# Fitting a minibinder to a DUF922 protein

A surface made of both strands and helices poses two chemical problems. Exposed backbone needs hydrogen-bond partners, while side chains need neighbors of suitable shape and charge. The target here, a DUF922 domain-containing protein from unclassified Gemmatimonadota, presents such a surface to an 87-residue minibinder.

Target sequence: MVQSDLVADQAFPWSAGRPLAWRDFQGSPPSEGSEGAKISYTLYSGWKCRGEVFEFRVIVGFRPRQSWVKAMVLNDSTQRRTILGHEQTHFDLAEVHARRMRRAFGDLVRPCARTDADLSAVAQRLALEEKAEQRRYDTETNHGLLADHQAAWSRDVTRRLGGS

Starting binder: MSRFFYPIKRLIFNGDDFFTEFIFKFENGTFVIRIKENSDGSFMVIAEADGNEILSLFFKNEEELEKKLKDVFEYFEEFFKEYYKKR

Computed backbone of the complex, before any changes:
Amino acid sequence: MVQSDLVADQAFPWSAGRPLAWRDFQGSPPSEGSEGAKISYTLYSGWKCRGEVFEFRVIVGFRPRQSWVKAMVLNDSTQRRTILGHEQTHFDLAEVHARRMRRAFGDLVRPCARTDADLSAVAQRLALEEKAEQRRYDTETNHGLLADHQAAWSRDVTRRLGGS
Amino acid sequence: MSRFFYPIKRLIFNGDDFFTEFIFKFENGTFVIRIKENSDGSFMVIAEADGNEILSLFFKNEEELEKKLKDVFEYFEEFFKEYYKKR
């Protein structure tokens, strides 16, 4: 079911061997606004109990049709590279949080004895934590325009993914 | 216990358009809870049955929502069971 939702959105999963490329950003950019690009992704997740056997799944899916880039970014060799790096770090950070979600659900004591309301509340708290860190990333990098802060964030996120 | 799937969906739009979706599928229909942050930091929790909005709750901020998360999901689960009762 997680896989079928990803397929229905025409999304593709995060993978260390599959970096984003601008050809993946297939959405129509808005004519107004200051942002040069926008990533759209979703954490597709779910759980299942068979008796006391608990299964939790999460996949971070990039959504090509809802992600876009403006021509001015593509036409500037520096922006083309640096803005793509900024969007890649958004996607990588989402994978960091997917791994946190897997750990949190894996660490639950007797998850199949819990209600779906309990499990849903756990999922929502983790989603709020990701929201906060994704916003902090954008704030501290000024949406990728502060090169030193961007580089520091990208190195930290890469380190966090390399330790798994 | 587990008779449905919980996809959580997030969209990043200028970093500010985050929401989650919890989908509950039963024999008689589908119930969805959406939780979306507004631009002022308040939250709407919206329940839909078979694509129709049937109820919403407002929370002034994230702290109010977080204190009530389990209660919110319990409330909608009870509402959903009554809504689809013995169809």

All structures and binding changes come from computer predictions, not laboratory measurements. Each mutant is made from, and compared with, the best design so far, called the template. Mutations are always in the binder.

## Mutant 1

Leucine replaces Ser2 and Phe73, serine replaces Asp16, and glycine replaces Leu69. Leu69 and Phe73 lie against the target helix around Ala121, and Asp16 hydrogen-bonds to target Arg135.

Our model suggests that these mutations severely hinder recognition. No reliable binding arrangement emerges, perhaps because the smaller side chains strip away hydrophobic packing.

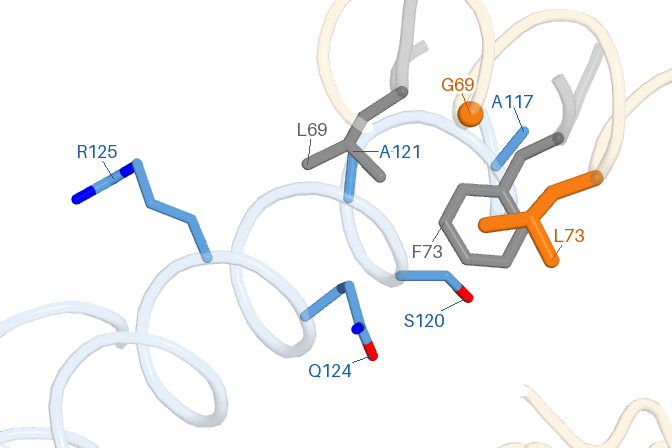
Leucine for Phe73 and glycine for Leu69 near target Ala121 and Gln124, with old side chains gray, new ones orange and target residues blue. These views use one predicted model apiece and draw its polar contacts as dashes; the text follows the consensus of the predictions, so the two can differ.

## Mutant 2

This mutant has lysine in place of Ser2, phenylalanine for Leu11, asparagine for Phe24 and methionine for Glu77. Leu11 touches target Arg63, and Glu77 sits near the like-charged target Asp116.

The mutations leave predicted binding about the same. Phe11 still meets Arg63, while Met77 rests on target Asp116 and Ala117. Removing the repulsion brings no evident net benefit.

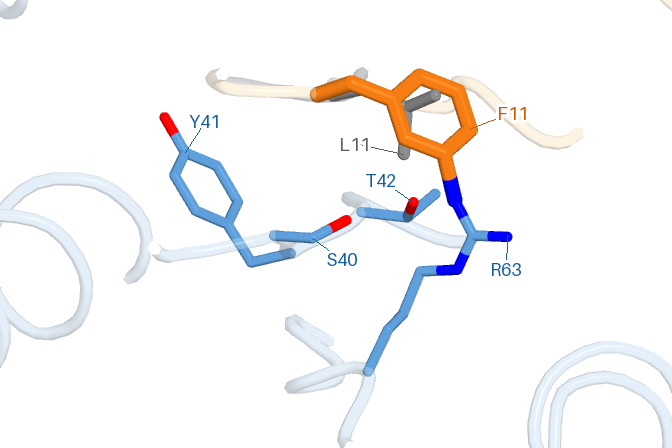
Phenylalanine for Leu11 beside target Thr42 and Arg63.

## Mutant 3

Serine replaces Ile12, tyrosines replace Phe13 and Phe18, and methionine replaces Leu69. Ile12 lies against target Tyr41 and Gln134, Phe13 against Lys38, and Phe18 against Lys131.

The set appears to impair modelled binding. Met69 keeps leucine's partners and Tyr18 gains some, but Ser12 only grazes the target and Tyr13 loses the backbone bond to Lys38. A loosened first binder strand may be responsible.

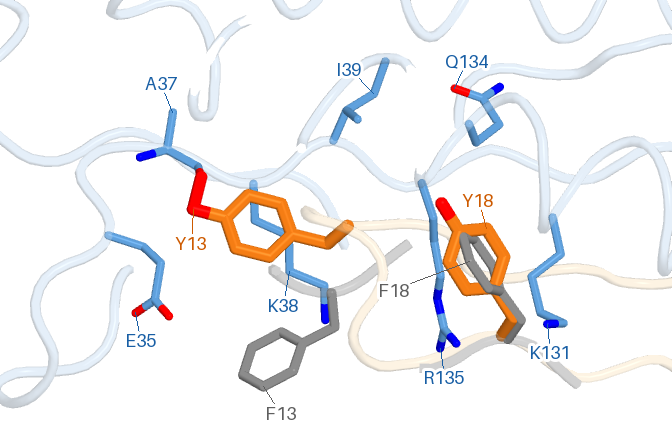
Tyrosines for Phe13 and Phe18 near target Lys38, Lys131 and Arg135.

## Mutant 4

Glutamine replaces Lys9, which touches target Thr42. Aspartate replaces Glu62, which contacts target Leu128 and forms a salt bridge with Lys131.

Computationally, this mutant binds comparably to the template. Gln9 pairs backbone to backbone with target Ser45, while the shorter Asp62 keeps the salt bridge but loses Leu128. Gain and loss may cancel.

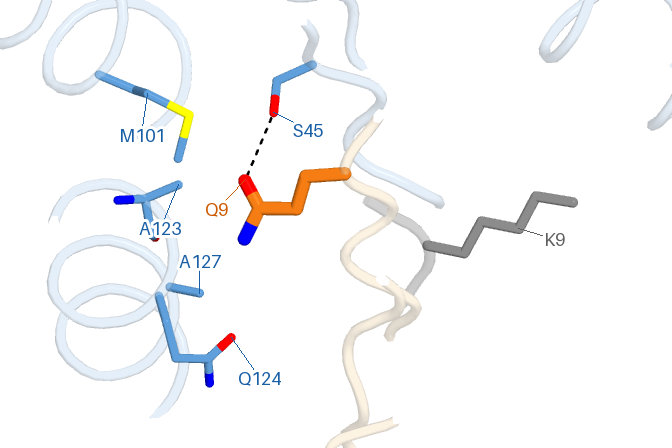
Glutamine for Lys9 near target Ser45 and Ala123, with the old binder superimposed on the new pose.

## Mutant 5

Leucines replace Phe5 and Ile8, serine replaces Asn14, and glutamine replaces Thr20. Ile8 nestles against target Met101 and Ala123, and Thr20 packs against and hydrogen-bonds to target Gln124.

The binder is now predicted to bind far less readily. Leu8 finds no stable partner, and Gln20 keeps only the hydrogen bond. Lost packing is a plausible cause, though no single mutation can be blamed.

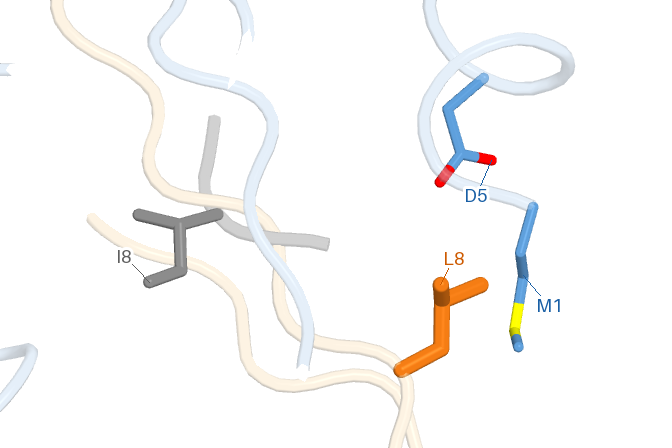
Leucine for Ile8 near target Met1 and Asp5, with the old binder superimposed on the new pose.

## Mutant 6

Alanine replaces Phe4, tryptophan Phe5, lysine Glu62, and glutamate Leu69. Phe4 rests on target Asp116, Glu62 pairs with Lys131, and Leu69 covers Ala121, Gln124 and Arg125.

Our model suggests that recognition suffers greatly. Glu69 gains a salt bridge to Arg125 but loses Gln124, Ala4 loses contact, and Lys62 cannot pair with another lysine. The new bridge apparently cannot repay these losses.

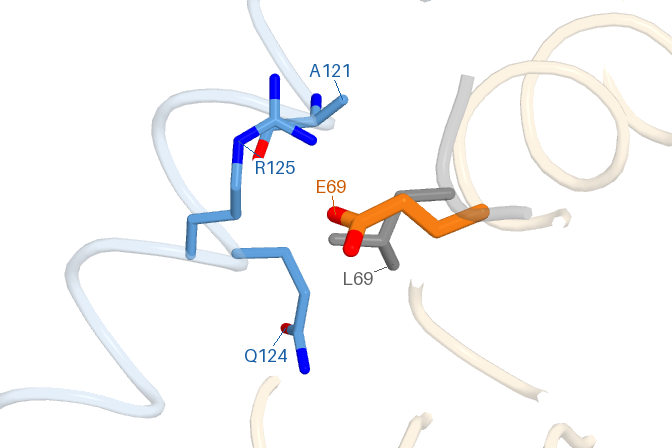
Glutamate for Leu69 beside target Ala121, Gln124 and Arg125.

## Mutant 7

Leucine replaces Glu66, which only brushes target Arg125 and Leu128. Glutamine replaces Leu69, again changing the residue over target Ala121.

The pair renders the modelled binder much less sticky. Leu66 reaches Leu128, but Gln69 retains only target Gln124, and the binder's Glu62 loses its salt bridge. A polar amide probably suits this largely nonpolar patch poorly.

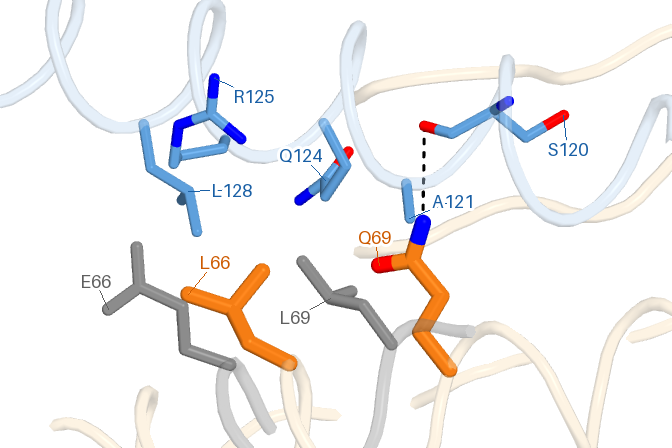
Glutamine for Leu69 and leucine for Glu66 near target Gln124 and Leu128.

## Mutant 8

Leucine replaces Ile8, methionine Leu11, arginine Ile12, and leucine Glu37. The first three sit in the binder's first strand, touching target Met101, Arg63 and Tyr41 respectively. Glu37 bridges target Lys131 and Arg135.

These mutations appear to weaken predicted binding. The binder shifts, with Met11 pairing with target Ser45 and Arg12 bridging to Asp9. Leu37 cannot form glutamate's salt bridges, which may outweigh those gains.

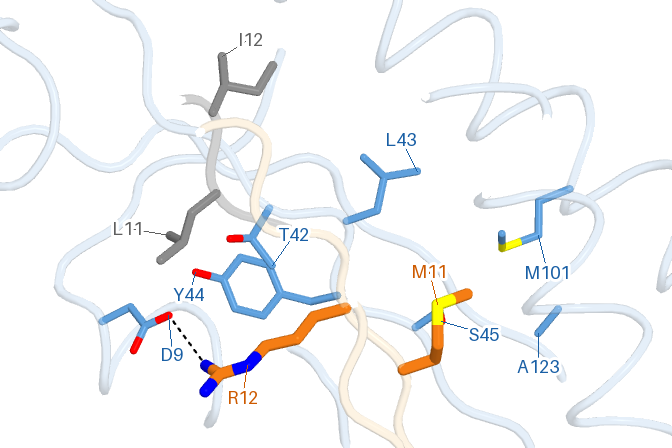
Arginine for Ile12 and methionine for Leu11 near target Asp9 and Ser45, with the old binder superimposed on the new pose.

## Mutant 9

Leucine replaces Phe4, glutamate Asp16, lysine Glu37, and threonine Phe73. Phe4 touches target Asp116, both acidic residues engage Arg135, and Phe73 spans the helix from Ala117 to Gln124.

Computationally, this mutant compares very unfavorably with the template, and its position on the target is uncertain. Lys37 would bring positive charge to a basic patch, and threonine probably cannot cover the surface that the ring did.

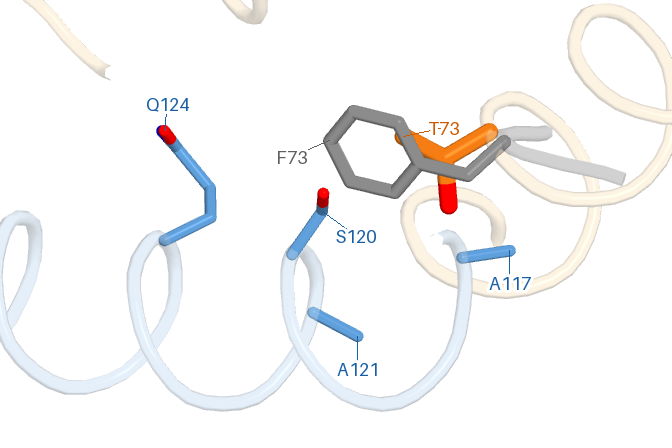
Threonine for Phe73 beside target Ala117, Ser120, Ala121 and Gln124.

## Mutant 10

Glutamate replaces Tyr6, which leans on target Trp47. Valine replaces Pro7, which only skims target Asp5 and Ser45.

The binder is now predicted to bind more readily, and this mutant becomes the template. Glu6 touches target Lys48, while Val7 packs against Trp47 and pairs with its backbone. Proline lacks an amide hydrogen, so replacing it plausibly lets the strands zip together, although the two mutations are not tested separately.

The binder's first strand also sits in a new register, with Lys9 opposite target Ser45 and Leu11 opposite Leu43.

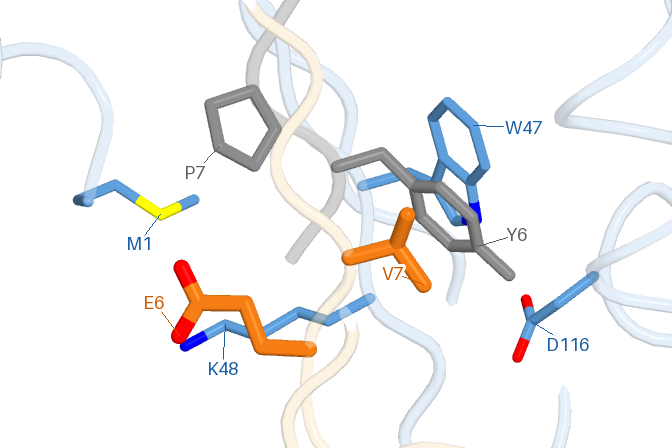
Glutamate for Tyr6 and valine for Pro7 near target Trp47 and Lys48, with the old binder superimposed on the new pose.

## Mutant 11

Leucine replaces Ile8, valines replace Leu11 and Ile33, and serine replaces Asn14. Leu11 contacts target Leu43 and Ala127, Ile8 and Asn14 make only glancing contacts, and Ile33 makes no lasting one.

Our model suggests that the set enhances recognition, and it is carried forward. Val11 keeps the backbone pairing, and Ser14 hydrogen-bonds to target Lys38. Valine's preference for strands may help. Leu8 and Ser14 also appeared in mutant 5, so their worth may depend on the register or on accompanying mutations.

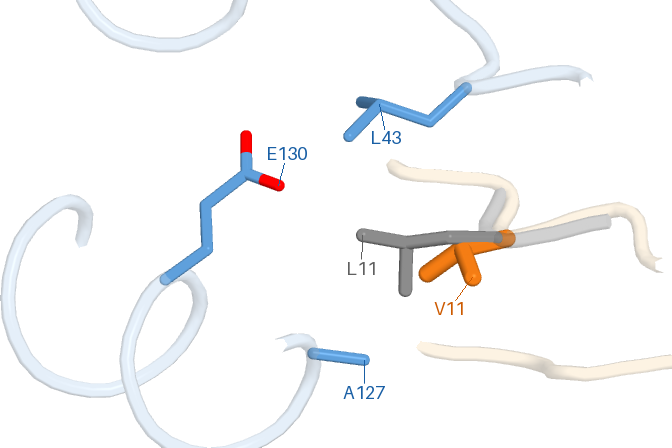
Valine for Leu11 beside target Leu43, Ala127 and Glu130.

## Mutant 12

Methionines replace Arg3 and Val7, and valines replace Phe24 and Lys70. Arg3 and Lys70 form salt bridges with target Asp116 and Asp118 respectively, Val7 pairs with Trp47, and Phe24 grazes Ser120.

The mutations render the modelled binder far less sticky, so the template stands. Both salt bridges vanish, and Met7 loses Trp47. This end of the interface probably needs its charge complementarity, its strand pairing, or both.

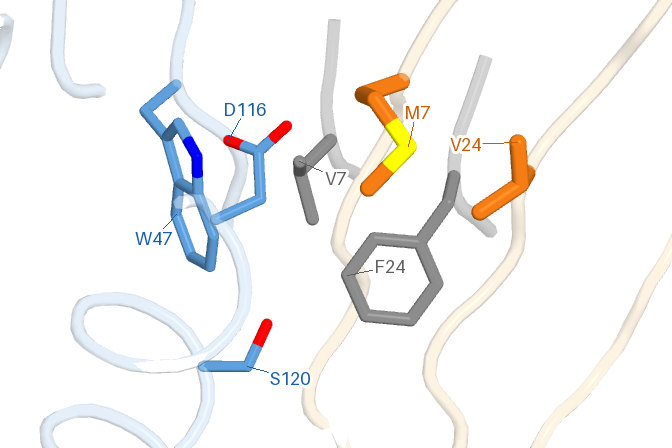
Methionine for Val7 and valine for Phe24 near target Trp47, Asp116 and Ser120.

## Mutant 13

Arginine replaces Phe4, leucines replace Phe5 and Lys9, and lysine replaces Arg10. Phe4 contacts target Asp116, Lys9 bonds to Ser45, Ala123 and Gln124, and Arg10 bridges to Asp9.

The set appears to improve predicted binding, giving a new template. Arg4 forms a salt bridge with Asp116. Leu9 keeps the Ser45 pairing but gives up the other bonds, and Lys10 keeps the Asp9 bridge while reaching target Asp5. Better charge matching may contribute.

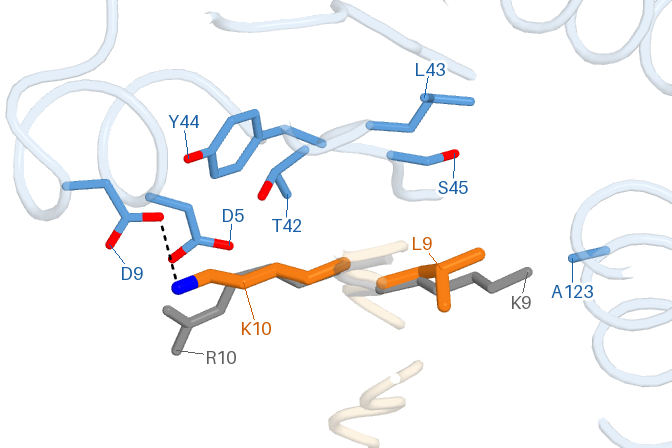
Leucine for Lys9 and lysine for Arg10 near target Asp5, Asp9 and Ser45.

## Mutant 14

Asparagine replaces Ile12, which rests on target Thr42. Glutamate replaces Phe18, which covers target Ala127, Leu128 and Lys131.

Computationally, this mutant binds less well than the template and is set aside. Asn12 hydrogen-bonds to target Thr42 and Arg63, and Glu18 bridges to Lys131. However, the ring's packing disappears, as do the bonds from binder Phe13 and Gly15 to target Ser40 and Ile39. The new polar contacts seem a poor exchange.

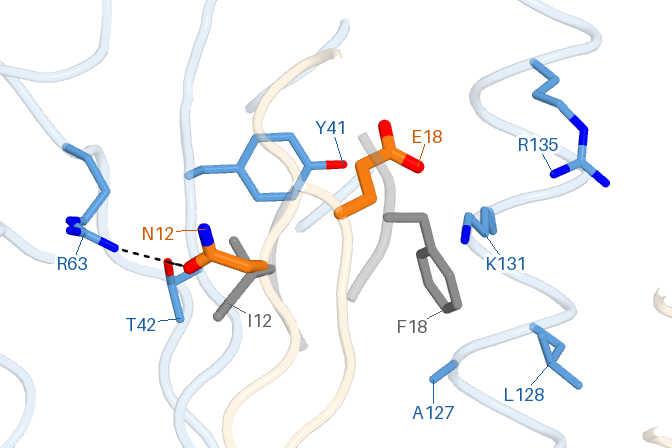
Glutamate for Phe18 and asparagine for Ile12 near target Thr42, Arg63 and Lys131.

## Mutant 15

Leucine replaces Phe43, which lies against target Leu128. Tyrosine replaces Leu65, which scarcely reaches that residue.

The binder is predicted to bind much as before, so the template is retained. Its Leu43 loses contact, while Tyr65 packs against target Leu128 and hydrogen-bonds to Gln124. One ring may compensate for the other.

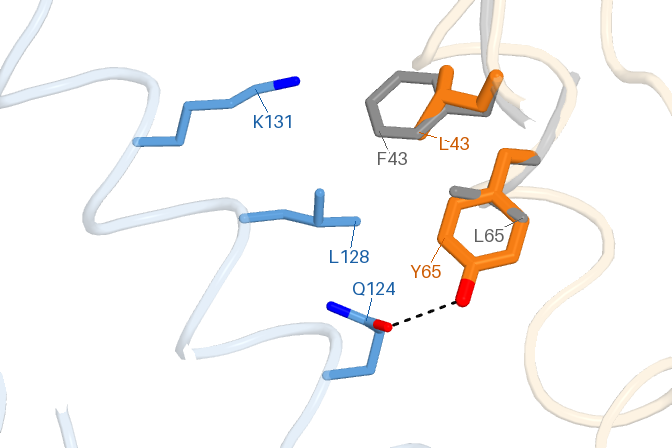
Tyrosine for Leu65 and leucine for Phe43 near target Gln124 and Leu128.

## What the predictions favor

The best design is mutant 13, which also carries the mutations of mutants 10 and 11. It is predicted to bind far better than the starting binder, with a confidently modelled interface.

Final binder: MSRRLEVLLKVIFSGDDFFTEFIFKFENGTFVVRIKENSDGSFMVIAEADGNEILSLFFKNEEELEKKLKDVFEYFEEFFKEYYKKR

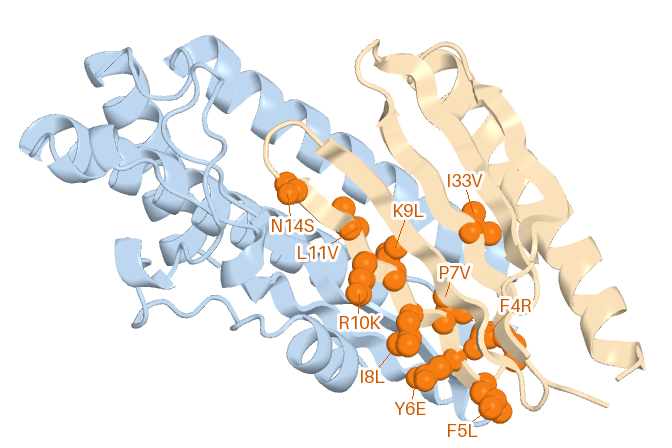
The final complex, with the target pale blue, the binder pale orange and side chains that differ from the start as orange spheres.

Because mutations come in groups, individual roles remain inferences. The predictions favor a proline-free binder strand whose Val7, Leu9, Val11, Phe13 and Gly15 pair with the target backbone from Trp47 to Ile39.

They also favor hydrophobic cover for the target helix: binder Phe18 over Ala127 and Leu128, Phe22 over Ala123, and Leu69 and Phe73 over Ala121. Around this core, binder Arg4, Lys10 and Lys70 complement target Asp116, Asp9 and Asp118, while binder Glu37 and Glu62 meet the basic patch of Lys131 and Arg135.

The changes to avoid are shrinking binder positions 69 and 73, making 12, 18 or 69 polar, and removing or reversing the complementary charges. In these models, a new salt bridge is no dependable substitute for lost packing or backbone pairing.